Target, an HxlR-family transcriptional regulator from Chitinophaga: MKQTIPTKYTYCPVEHVTAIAGSRWKLIIVYVLRERTMRFGQLHAIVGDISAKVLTNCLRELEADEVLVRHAISPSRVEYSLTEKGRELVPILVELVKWDKKFFPAAVEKVA

Starting nanobody: QVQLVETGGGLVQAGGSLRLSCVASGGTFGDYVMGWFRQAPGKERDFVAGIIIEIDLSYYQDSVKGRFTISRDNAKNTVYLQMNSLKPEDTAVYYCKATEYDDDDPDPLLDVWGRGTLVTVSS

Predicted structure:
């Protein structure tokens, strides 16, 4: 796939990961898959308030970015798991979670 | 045909406990994602707790974490909801739900609700 030549320069040290990190759904999917393979219905249940269409699109995009692999084990069983690239994102996500909790502690609880 | 039957509802004082049961008949229990939802009068049906039967993985709405525990008994095709430290705001009709998706199709193969069981928590 050829990239469009930009008309203006923008410095972005995290250019490619922004397509993943800018989607809360994709971050949740990667985090959920950190410990095990999962089927579509299992992912849909754990991620929660996501439509089946949005989940399908997120999975397709993550597969295209080689963050996860879709395994058709049999005609009736399809599983998703992280690639090596995807697994290397997990500790980075963990550090983001720590940062988030440090600077945005349970604000609702402080108000209550 | 898959059918879900809830039992265990009733009247309980605040701070008390109840255990709900949902027996699934028909189909393949291990393929289900099952859960509990509740509907207070005049409100929409809200998620409470869920369990992925195949891998025994439970997940909860924040408001019930630490108070409610969902579990399964594969031998009895049954899911339980142990509700502790009950509050008046937990008063609702509790519905069991079972879902199964085709692994290749975003449309569900199965999306079934039980008839519900009433839980009333008095102060």
């Amino acid at each position: 796939m050829k990239q469009t030549i930009p008309t203006k320069y923008t410095y972005c040290p995290v250019e490619h990961v922004t397509a993943i990190a800018g989607s809360r759904w994709k971050l949740i999917i990667v985090y959920v898959l950190r410990e095990r393979t999962m089927r579509f219905g299992q992912l849909h249940a754990i991620v929660g308030d996501i439509s089946a269409k949005v989940l399908t699109n997120c999975l397709r995009e993550l597969e295209a970015d080689e963050v996860l692999v879709r395994h058709a084990i049999s005609p009736s069983r399809v599983e998703y798991s992280l690639t090596e690239k995807g697994r290397e994102l997990v500790p980075i996500l963990v550090e983001l979670v720590k940062w988030d909790k440090k600077f945005f502690p349970a604000a609702v609880e402080k108000v209550a | 045909q898959v059918q879900l039957v809830e039992t265990g509802g009733g009247l309980v004082q605040a701070g008390g406990s109840l255990r709900l049961s949902c027996v699934a008949s028909g189909g393949t229990f291990g393929d289900y994602v099952m859960g509990w939802f509740r509907q207070a009068p005049g409100k929409e049906r809200d998620f409470v707790a869920g369990i992925i039967i195949e891998i025994d993985l439970s997940y909860y709405q924040d408001s019930v974490k630490g108070r409610f525990t969902i579990s399964r008994d594969n031998a009895k095709n049954t899911v339980y909801l142990q509700m502790n430290s009950l509050k008046p705001e937990d008063t609702a009709v509790y519905y069991c739900k079972a879902t199964e998706y085709d692994d290749d199709d975003p449309d569900p193969l199965l999306d079934v609700w039980g008839r519900g069981t009433l839980v009333t928590v008095s102060s």

The site combines a target helix, including Phe40, Gly41, Gln42, His44, Ala45 and Ile46, with nearby loops and strands bearing Arg39, Arg70, Arg77 and Val78. The nanobody meets the helix mainly with hydrophobic side chains and the arginines with acidic ones. Everything said here about structures and binding comes from computational prediction, not measurement.

Each round mutates the working design, the best nanobody so far. Numbering is sequential along each chain.

## Round 1

Does p.Asp31Tyr + p.Tyr59Asp + p.Pro106Ala do anything to binding?

Result: Yes, predicted binding weakens greatly, with no reliable pose. Binder Tyr59 originally rests against target Ala45 and Ile46, a nonpolar patch that probably suits aspartate poorly, though the other mutations may contribute.

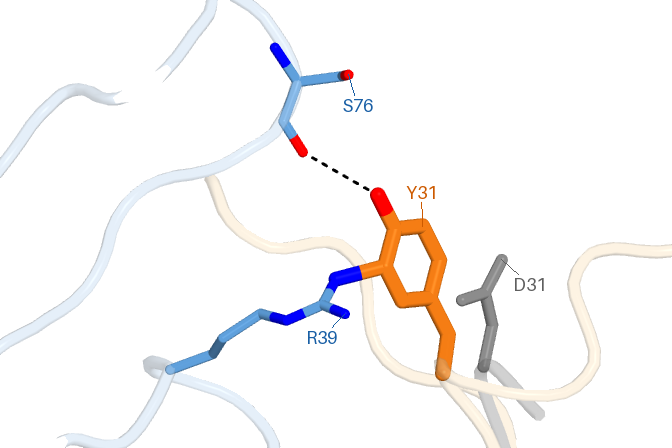
Binder p.Asp31Tyr near target Arg39 and Ser76, with the old side chain gray, the new orange and the target blue. Dashes in these pictures mark polar contacts in a single prediction; the description keeps to bonds found in a majority of the models.

## Round 2

Which way does p.Ile55Leu + p.Asp104Phe + p.Leu110Val shift affinity?

Result: Upward; predicted affinity rises, and this becomes the working design. In CDR3, position 104 trades a salt bridge with target Arg70 for packing against Ala72, Pro75, Ser76 and Val78. In CDR2, Leu55 settles against target Met38 and Gln42, where isoleucine only grazed the surface. Binder position 110 has no stable contact either way.

The added nonpolar burial plausibly outweighs the lost salt bridge and two other losses: binder Tyr59's contact with target Ile46, and binder Tyr101's hydrogen bond to target His44.

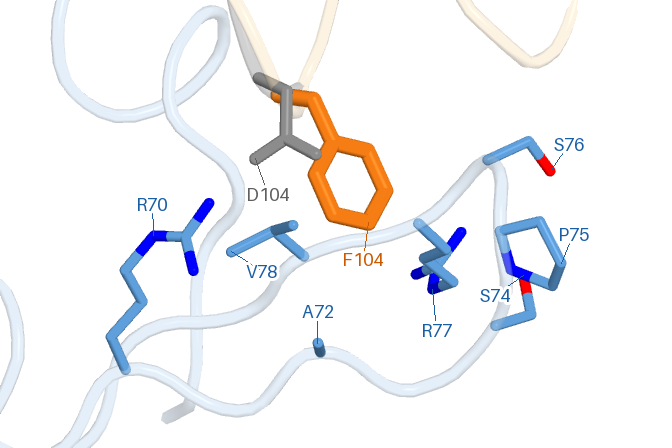
Binder p.Asp104Phe among target Arg70, Ala72, Pro75 and Val78.

## Round 3

Does the p.Leu55Ile + p.Tyr101Trp + p.Asp103Gly variant hold the target more tightly?

Result: Seemingly not; its modelled grip loosens drastically, leaving its placement uncertain. Binder Asp103 pairs with target Arg39 and hydrogen-bonds to the Val78 backbone, and glycine has no side chain to offer either.

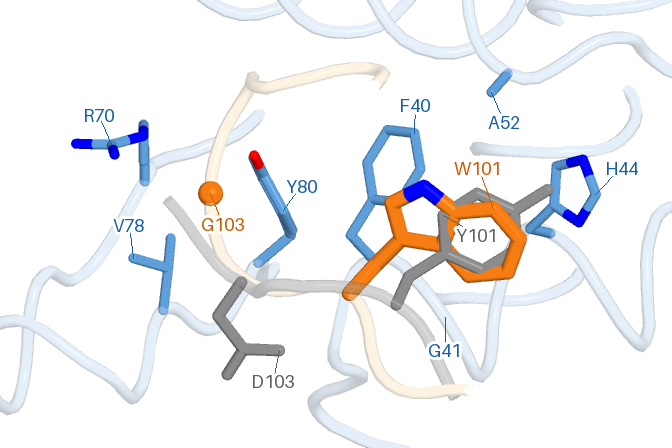
Binder p.Tyr101Trp + p.Asp103Gly near target Phe40, His44 and Val78.

## Round 4

Should we worry that p.Ile52Met + p.Tyr59Trp + p.Phe104Trp might wreck binding?

Result: Yes, binding is predicted to worsen sharply, and no convincing complex emerges. The replaced residues touch target Gln42, Ala45 and the Pro75 patch, respectively. Longer or bulkier side chains may not fit there.

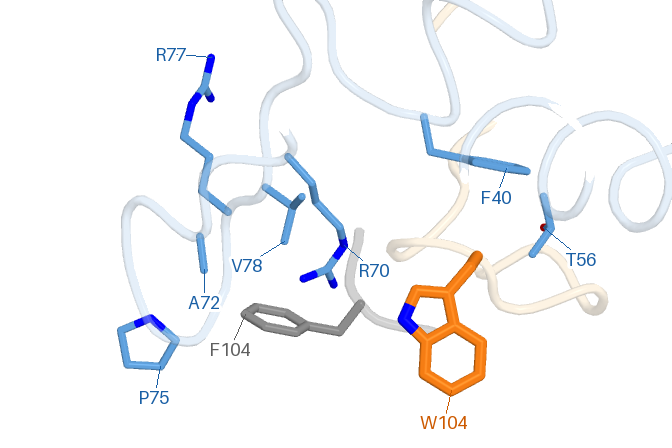
Binder p.Phe104Trp, overlaid on the earlier pose, near target Ala72, Pro75 and Val78.

## Round 5

Does p.Glu54Met + p.Tyr101Leu + p.Pro106Ala affect binding at all?

Result: Yes, computed binding is far weaker, with the pose unresolved. Binder Glu54 forms salt bridges with target Arg39 and Arg77 and a hydrogen bond with Gln42. Uncharged methionine cannot reproduce that network, which is one likely cost.

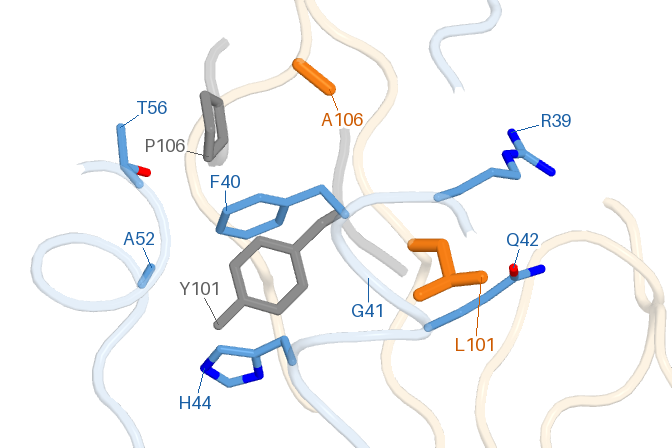
Binder p.Tyr101Leu + p.Pro106Ala, overlaid on the earlier pose, near target Phe40 and His44.

## Round 6

In which direction does p.Asp31Leu + p.Val33Pro + p.Tyr101Phe move affinity?

Result: Downward; expected affinity drops steeply, and no dependable pose remains. Leucine removes the working design's salt bridge from Asp31 to target Arg39, while proline may distort CDR1 beside target Ala45. The three effects cannot be separated.

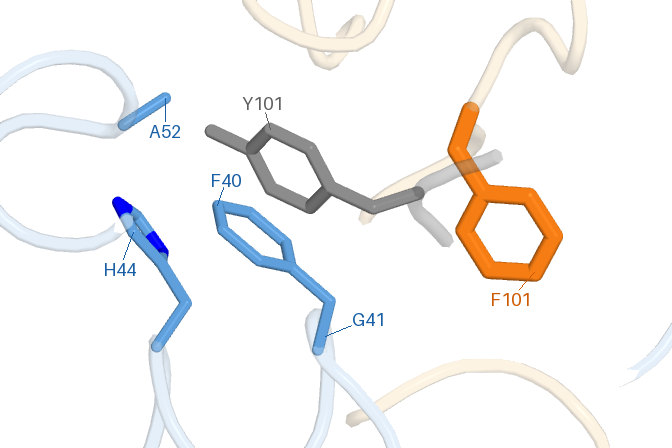
Binder p.Tyr101Phe, overlaid on the earlier pose, near target Phe40, Gly41 and His44.

## Round 7

Does p.Leu57Phe + p.Tyr59Phe + p.Asp103Phe tighten the nanobody's hold?

Result: Apparently not; the predicted hold is much looser and its geometry unclear. Binder position 103 loses the charge that complements target Arg39, and a ring at 57 may crowd target Arg36 and Ile46.

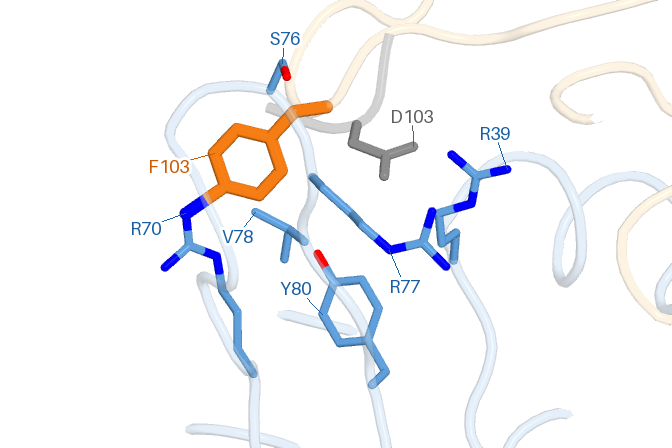
Binder p.Asp103Phe near target Arg39, Arg77 and Val78.

## Round 8

Is p.Val33Ser + p.Leu55Thr + p.Asp103Tyr cause for concern?

Result: Yes, modelled binding deteriorates badly, without a trustworthy pose. Small polar residues probably cover target Ala45 and Met38 less well, and tyrosine cannot keep the salt bridge to target Arg39.

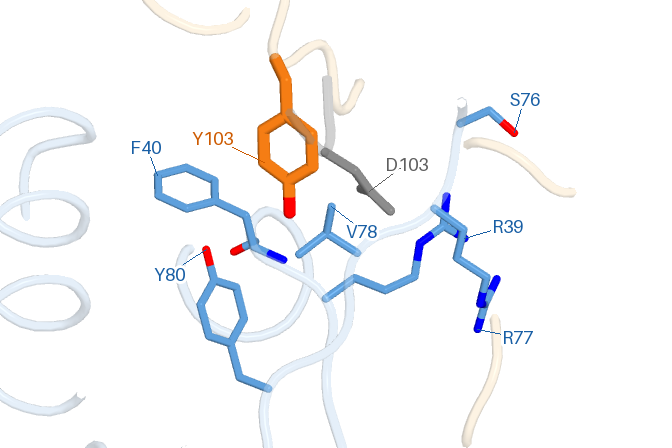
Binder p.Asp103Tyr, overlaid on the earlier pose, near target Arg39 and Val78.

## Round 9

Does p.Ile52Asn + p.Asp103Glu + p.Pro106Ile make any difference?

Result: Yes, predicted binding weakens severely, with no clear docking. Glutamate keeps the charge but may overreach target Arg39 and Val78. Altered packing against target Gln42 and Phe40 could equally be responsible.

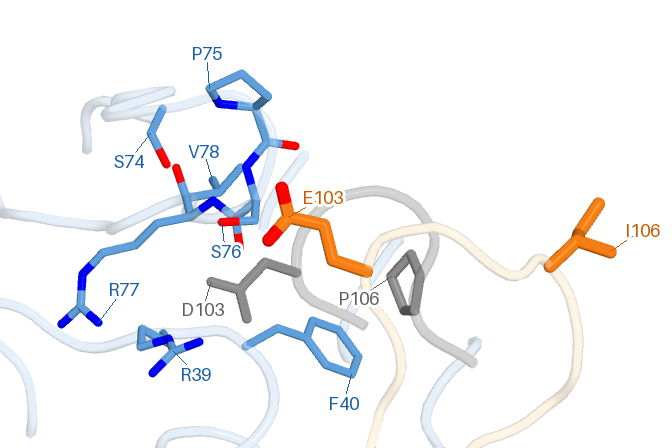
Binder p.Asp103Glu + p.Pro106Ile, overlaid on the earlier pose, near target Arg39, Phe40 and Val78.

## Round 10

Where does p.Asp103Gln + p.Phe104Ser + p.Pro106Met send affinity?

Result: Downward; computed affinity drops. Binder Gln103 still touches target Arg39 but loses the salt bridge and the Val78 hydrogen bond. Binder Ser104 only brushes target Pro75 and Ser76, while Met106 preserves contact with target Phe40. The first two mutations therefore look the likelier causes.

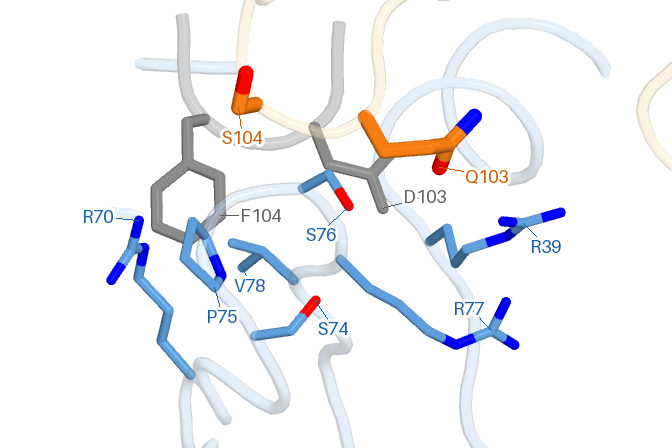
Binder p.Asp103Gln + p.Phe104Ser near target Arg39, Pro75 and Val78.

## Round 11

Does the p.Asp31Tyr + p.Asp103Asn + p.Phe104Tyr variant grip more firmly?

Result: Seemingly not; its predicted grip is far weaker, and its position is unsettled. Two acidic partners of target Arg39 disappear together, probably leaving that charge poorly compensated.

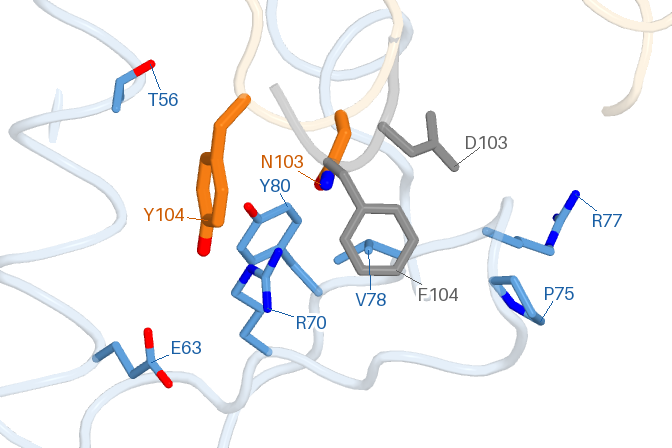
Binder p.Asp103Asn + p.Phe104Tyr, overlaid on the earlier pose, near target Pro75, Arg77 and Val78.

## Round 12

Should we fear for binding with p.Asp31Gly + p.Tyr101Arg + p.Phe104Tyr?

Result: Yes, binding is expected to suffer greatly, with no credible pose. Arginine replaces the ring lying on target Phe40, Gly41 and His44. Adding positive charge while removing an acid plausibly suits this arginine-rich site badly.

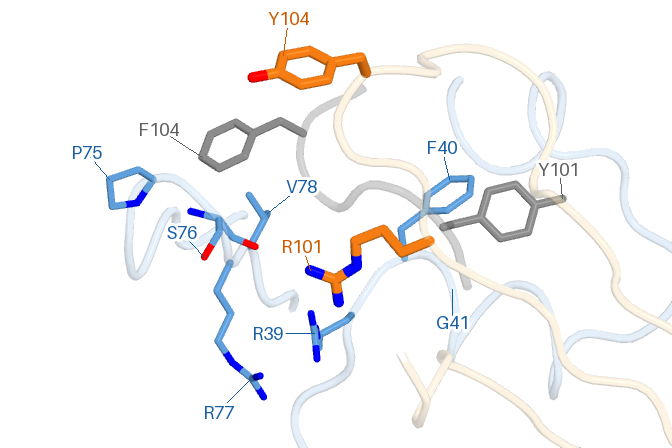
Binder p.Tyr101Arg + p.Phe104Tyr, overlaid on the earlier pose, near target Arg39, Phe40 and Pro75.

## Round 13

Does p.Val33Asn + p.Leu57Asp + p.Tyr101Asn change binding?

Result: Yes, modelled binding is much poorer, and the complex is ill defined. Three side chains covering the target helix, at Ala45, Ile46 and Phe40, become strongly polar, probably sacrificing hydrophobic packing.

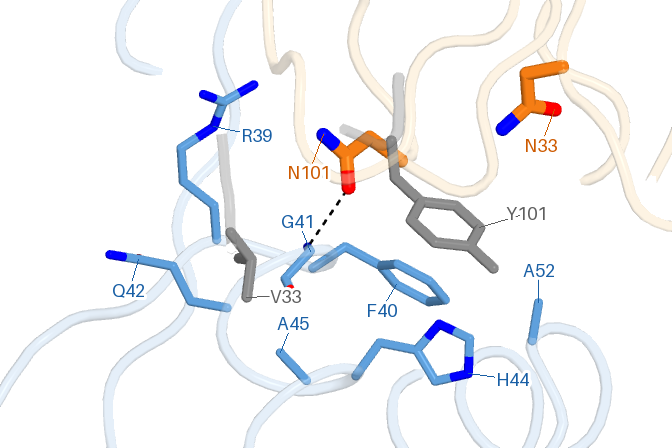
Binder p.Val33Asn + p.Tyr101Asn near target Phe40, His44 and Ala45.

## Round 14

Which way does p.Asp56Gly + p.Tyr101Phe + p.Pro106His move affinity?

Result: Upward; predicted affinity rises, and all three mutations join the working design. Binder His106 keeps proline's contact with target Phe40 and adds packing and a hydrogen bond to Thr56, a plausible source of the gain.

Binder Phe101 still covers target Phe40, Gly41 and His44, so the hydroxyl seems dispensable, and the round 6 loss more likely reflects its companion mutations. Binder position 56 makes no lasting contact before or after, although glycine could help indirectly.

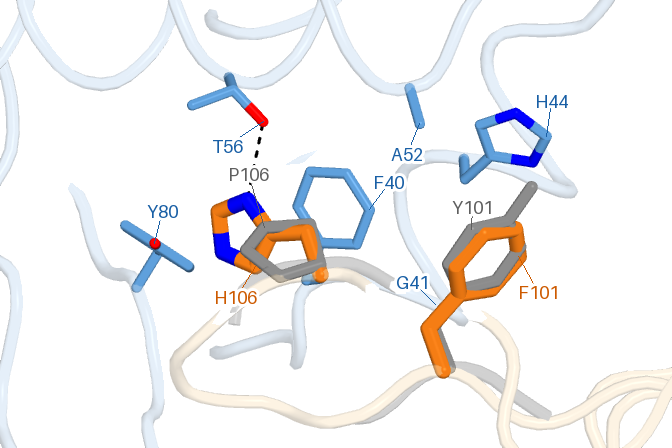
Binder p.Tyr101Phe + p.Pro106His near target Phe40, His44 and Thr56.

## Round 15

Does p.Asp31Tyr + p.Phe104Tyr + p.His106Ser give a tighter hold?

Result: Apparently not; the computed hold slackens greatly, with no reliable arrangement. Binder position 31 loses its charge pairing with target Arg39, serine may fall short of target Thr56, and the new hydroxyl at 104 may be awkward to bury.

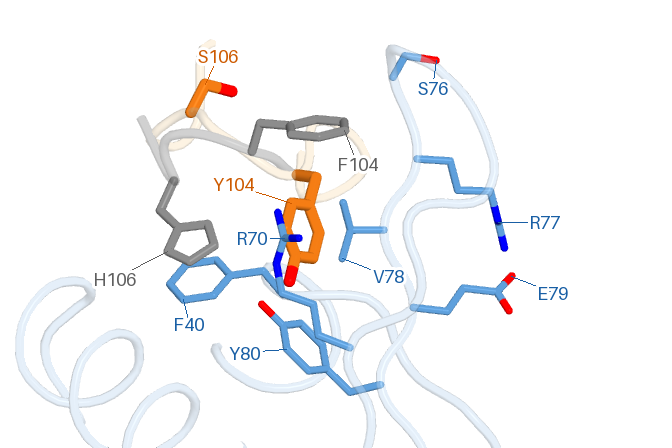
Binder p.Phe104Tyr + p.His106Ser, overlaid on the earlier pose, near target Phe40, Arg70 and Val78.

## Round 16

Should p.Phe101Asn + p.Asp103Tyr + p.His106Leu worry us?

Result: Yes, predicted binding worsens sharply, and the pose shifts. Binder Asn101 gains backbone-to-backbone hydrogen bonds with target Phe40 and Gly41, apparently too little compensation. Binder Tyr103 leaves target Arg39 for Phe40, binder Leu106 finds no stable partner, and binder Leu57 loses target Ile46.

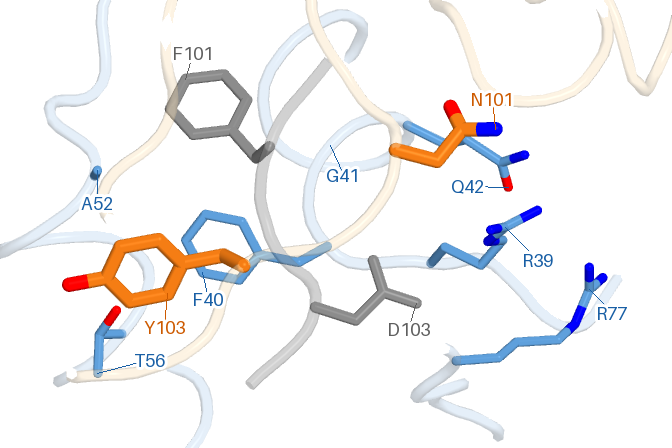
Binder p.Phe101Asn + p.Asp103Tyr near target Arg39, Phe40 and Gly41.

## Round 17

Does p.Ile52Asn + p.Leu57Gly + p.Phe104Leu matter for binding?

Result: Yes, expected binding falls dramatically, leaving the pose in doubt. Two hydrophobic partners of target Ile46 vanish, and leucine may cover the target's Pro75 patch less fully than a ring.

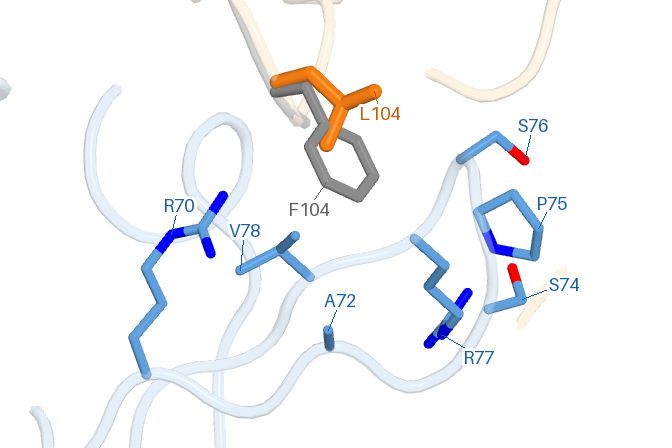
Binder p.Phe104Leu near target Ala72, Pro75 and Val78.

## Round 18

In which direction does p.Val33Tyr + p.Leu57Tyr + p.Phe101Asp push affinity?

Result: Downward; modelled affinity plunges, without a convincing pose. Aspartate puts a charge where a ring lay against the target helix, and the tyrosines may crowd target Ala45 and Ile46.

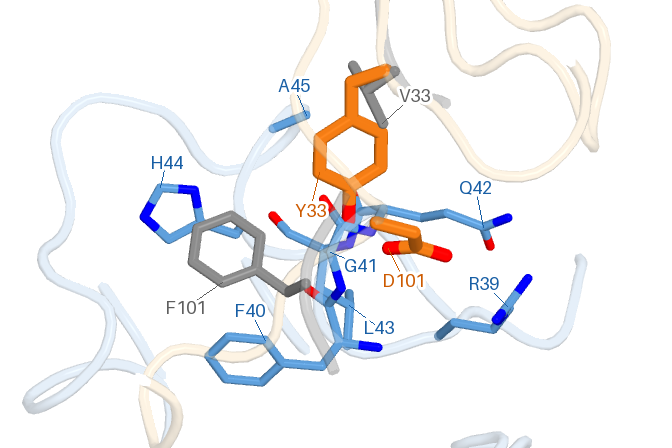
Binder p.Val33Tyr + p.Phe101Asp, overlaid on the earlier pose, near target Phe40, His44 and Ala45.

## What the target wants

The best design combines the mutations of rounds 2 and 14 and is predicted to bind far better than the start, with a confidently modelled interface.

Final nanobody: QVQLVETGGGLVQAGGSLRLSCVASGGTFGDYVMGWFRQAPGKERDFVAGIIIELGLSYYQDSVKGRFTISRDNAKNTVYLQMNSLKPEDTAVYYCKATEFDDFDHDPLVDVWGRGTLVTVSS

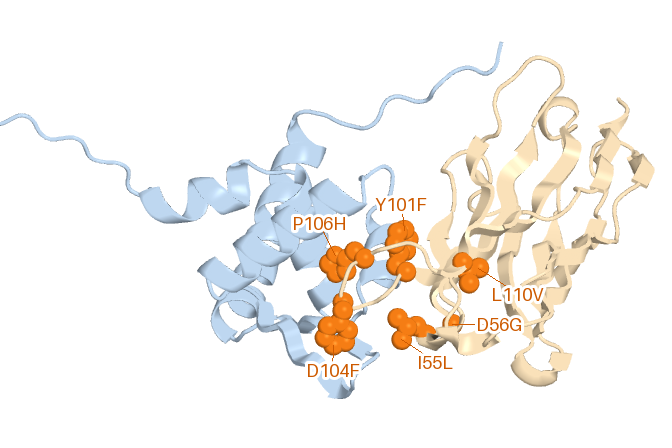
The final complex, with the target pale blue, the binder pale orange and mutated side chains as orange spheres.

The predictions favor acids around target Arg39: binder Asp31, Glu54 and Asp103, the last also bonding to the target's Val78 backbone. In CDR3, they favor phenylalanine at 101 against the target helix, phenylalanine at 104 against target Ala72, Pro75 and Val78, and histidine at 106 reaching target Thr56. Binder Val33, Ile52, Leu55, Leu57 and Tyr59 supply hydrophobic cover for target Met38, Gln42, Ala45 and Ile46.

They disfavor removing those acids, replacing Asp103 even with glutamate, making the hydrophobic cover polar or bulkier, and exchanging either phenylalanine for tryptophan, leucine or a small polar residue. Tyrosine at 104 also appears only in poorer variants. Because mutations always come in threes, each single-position preference remains an inference.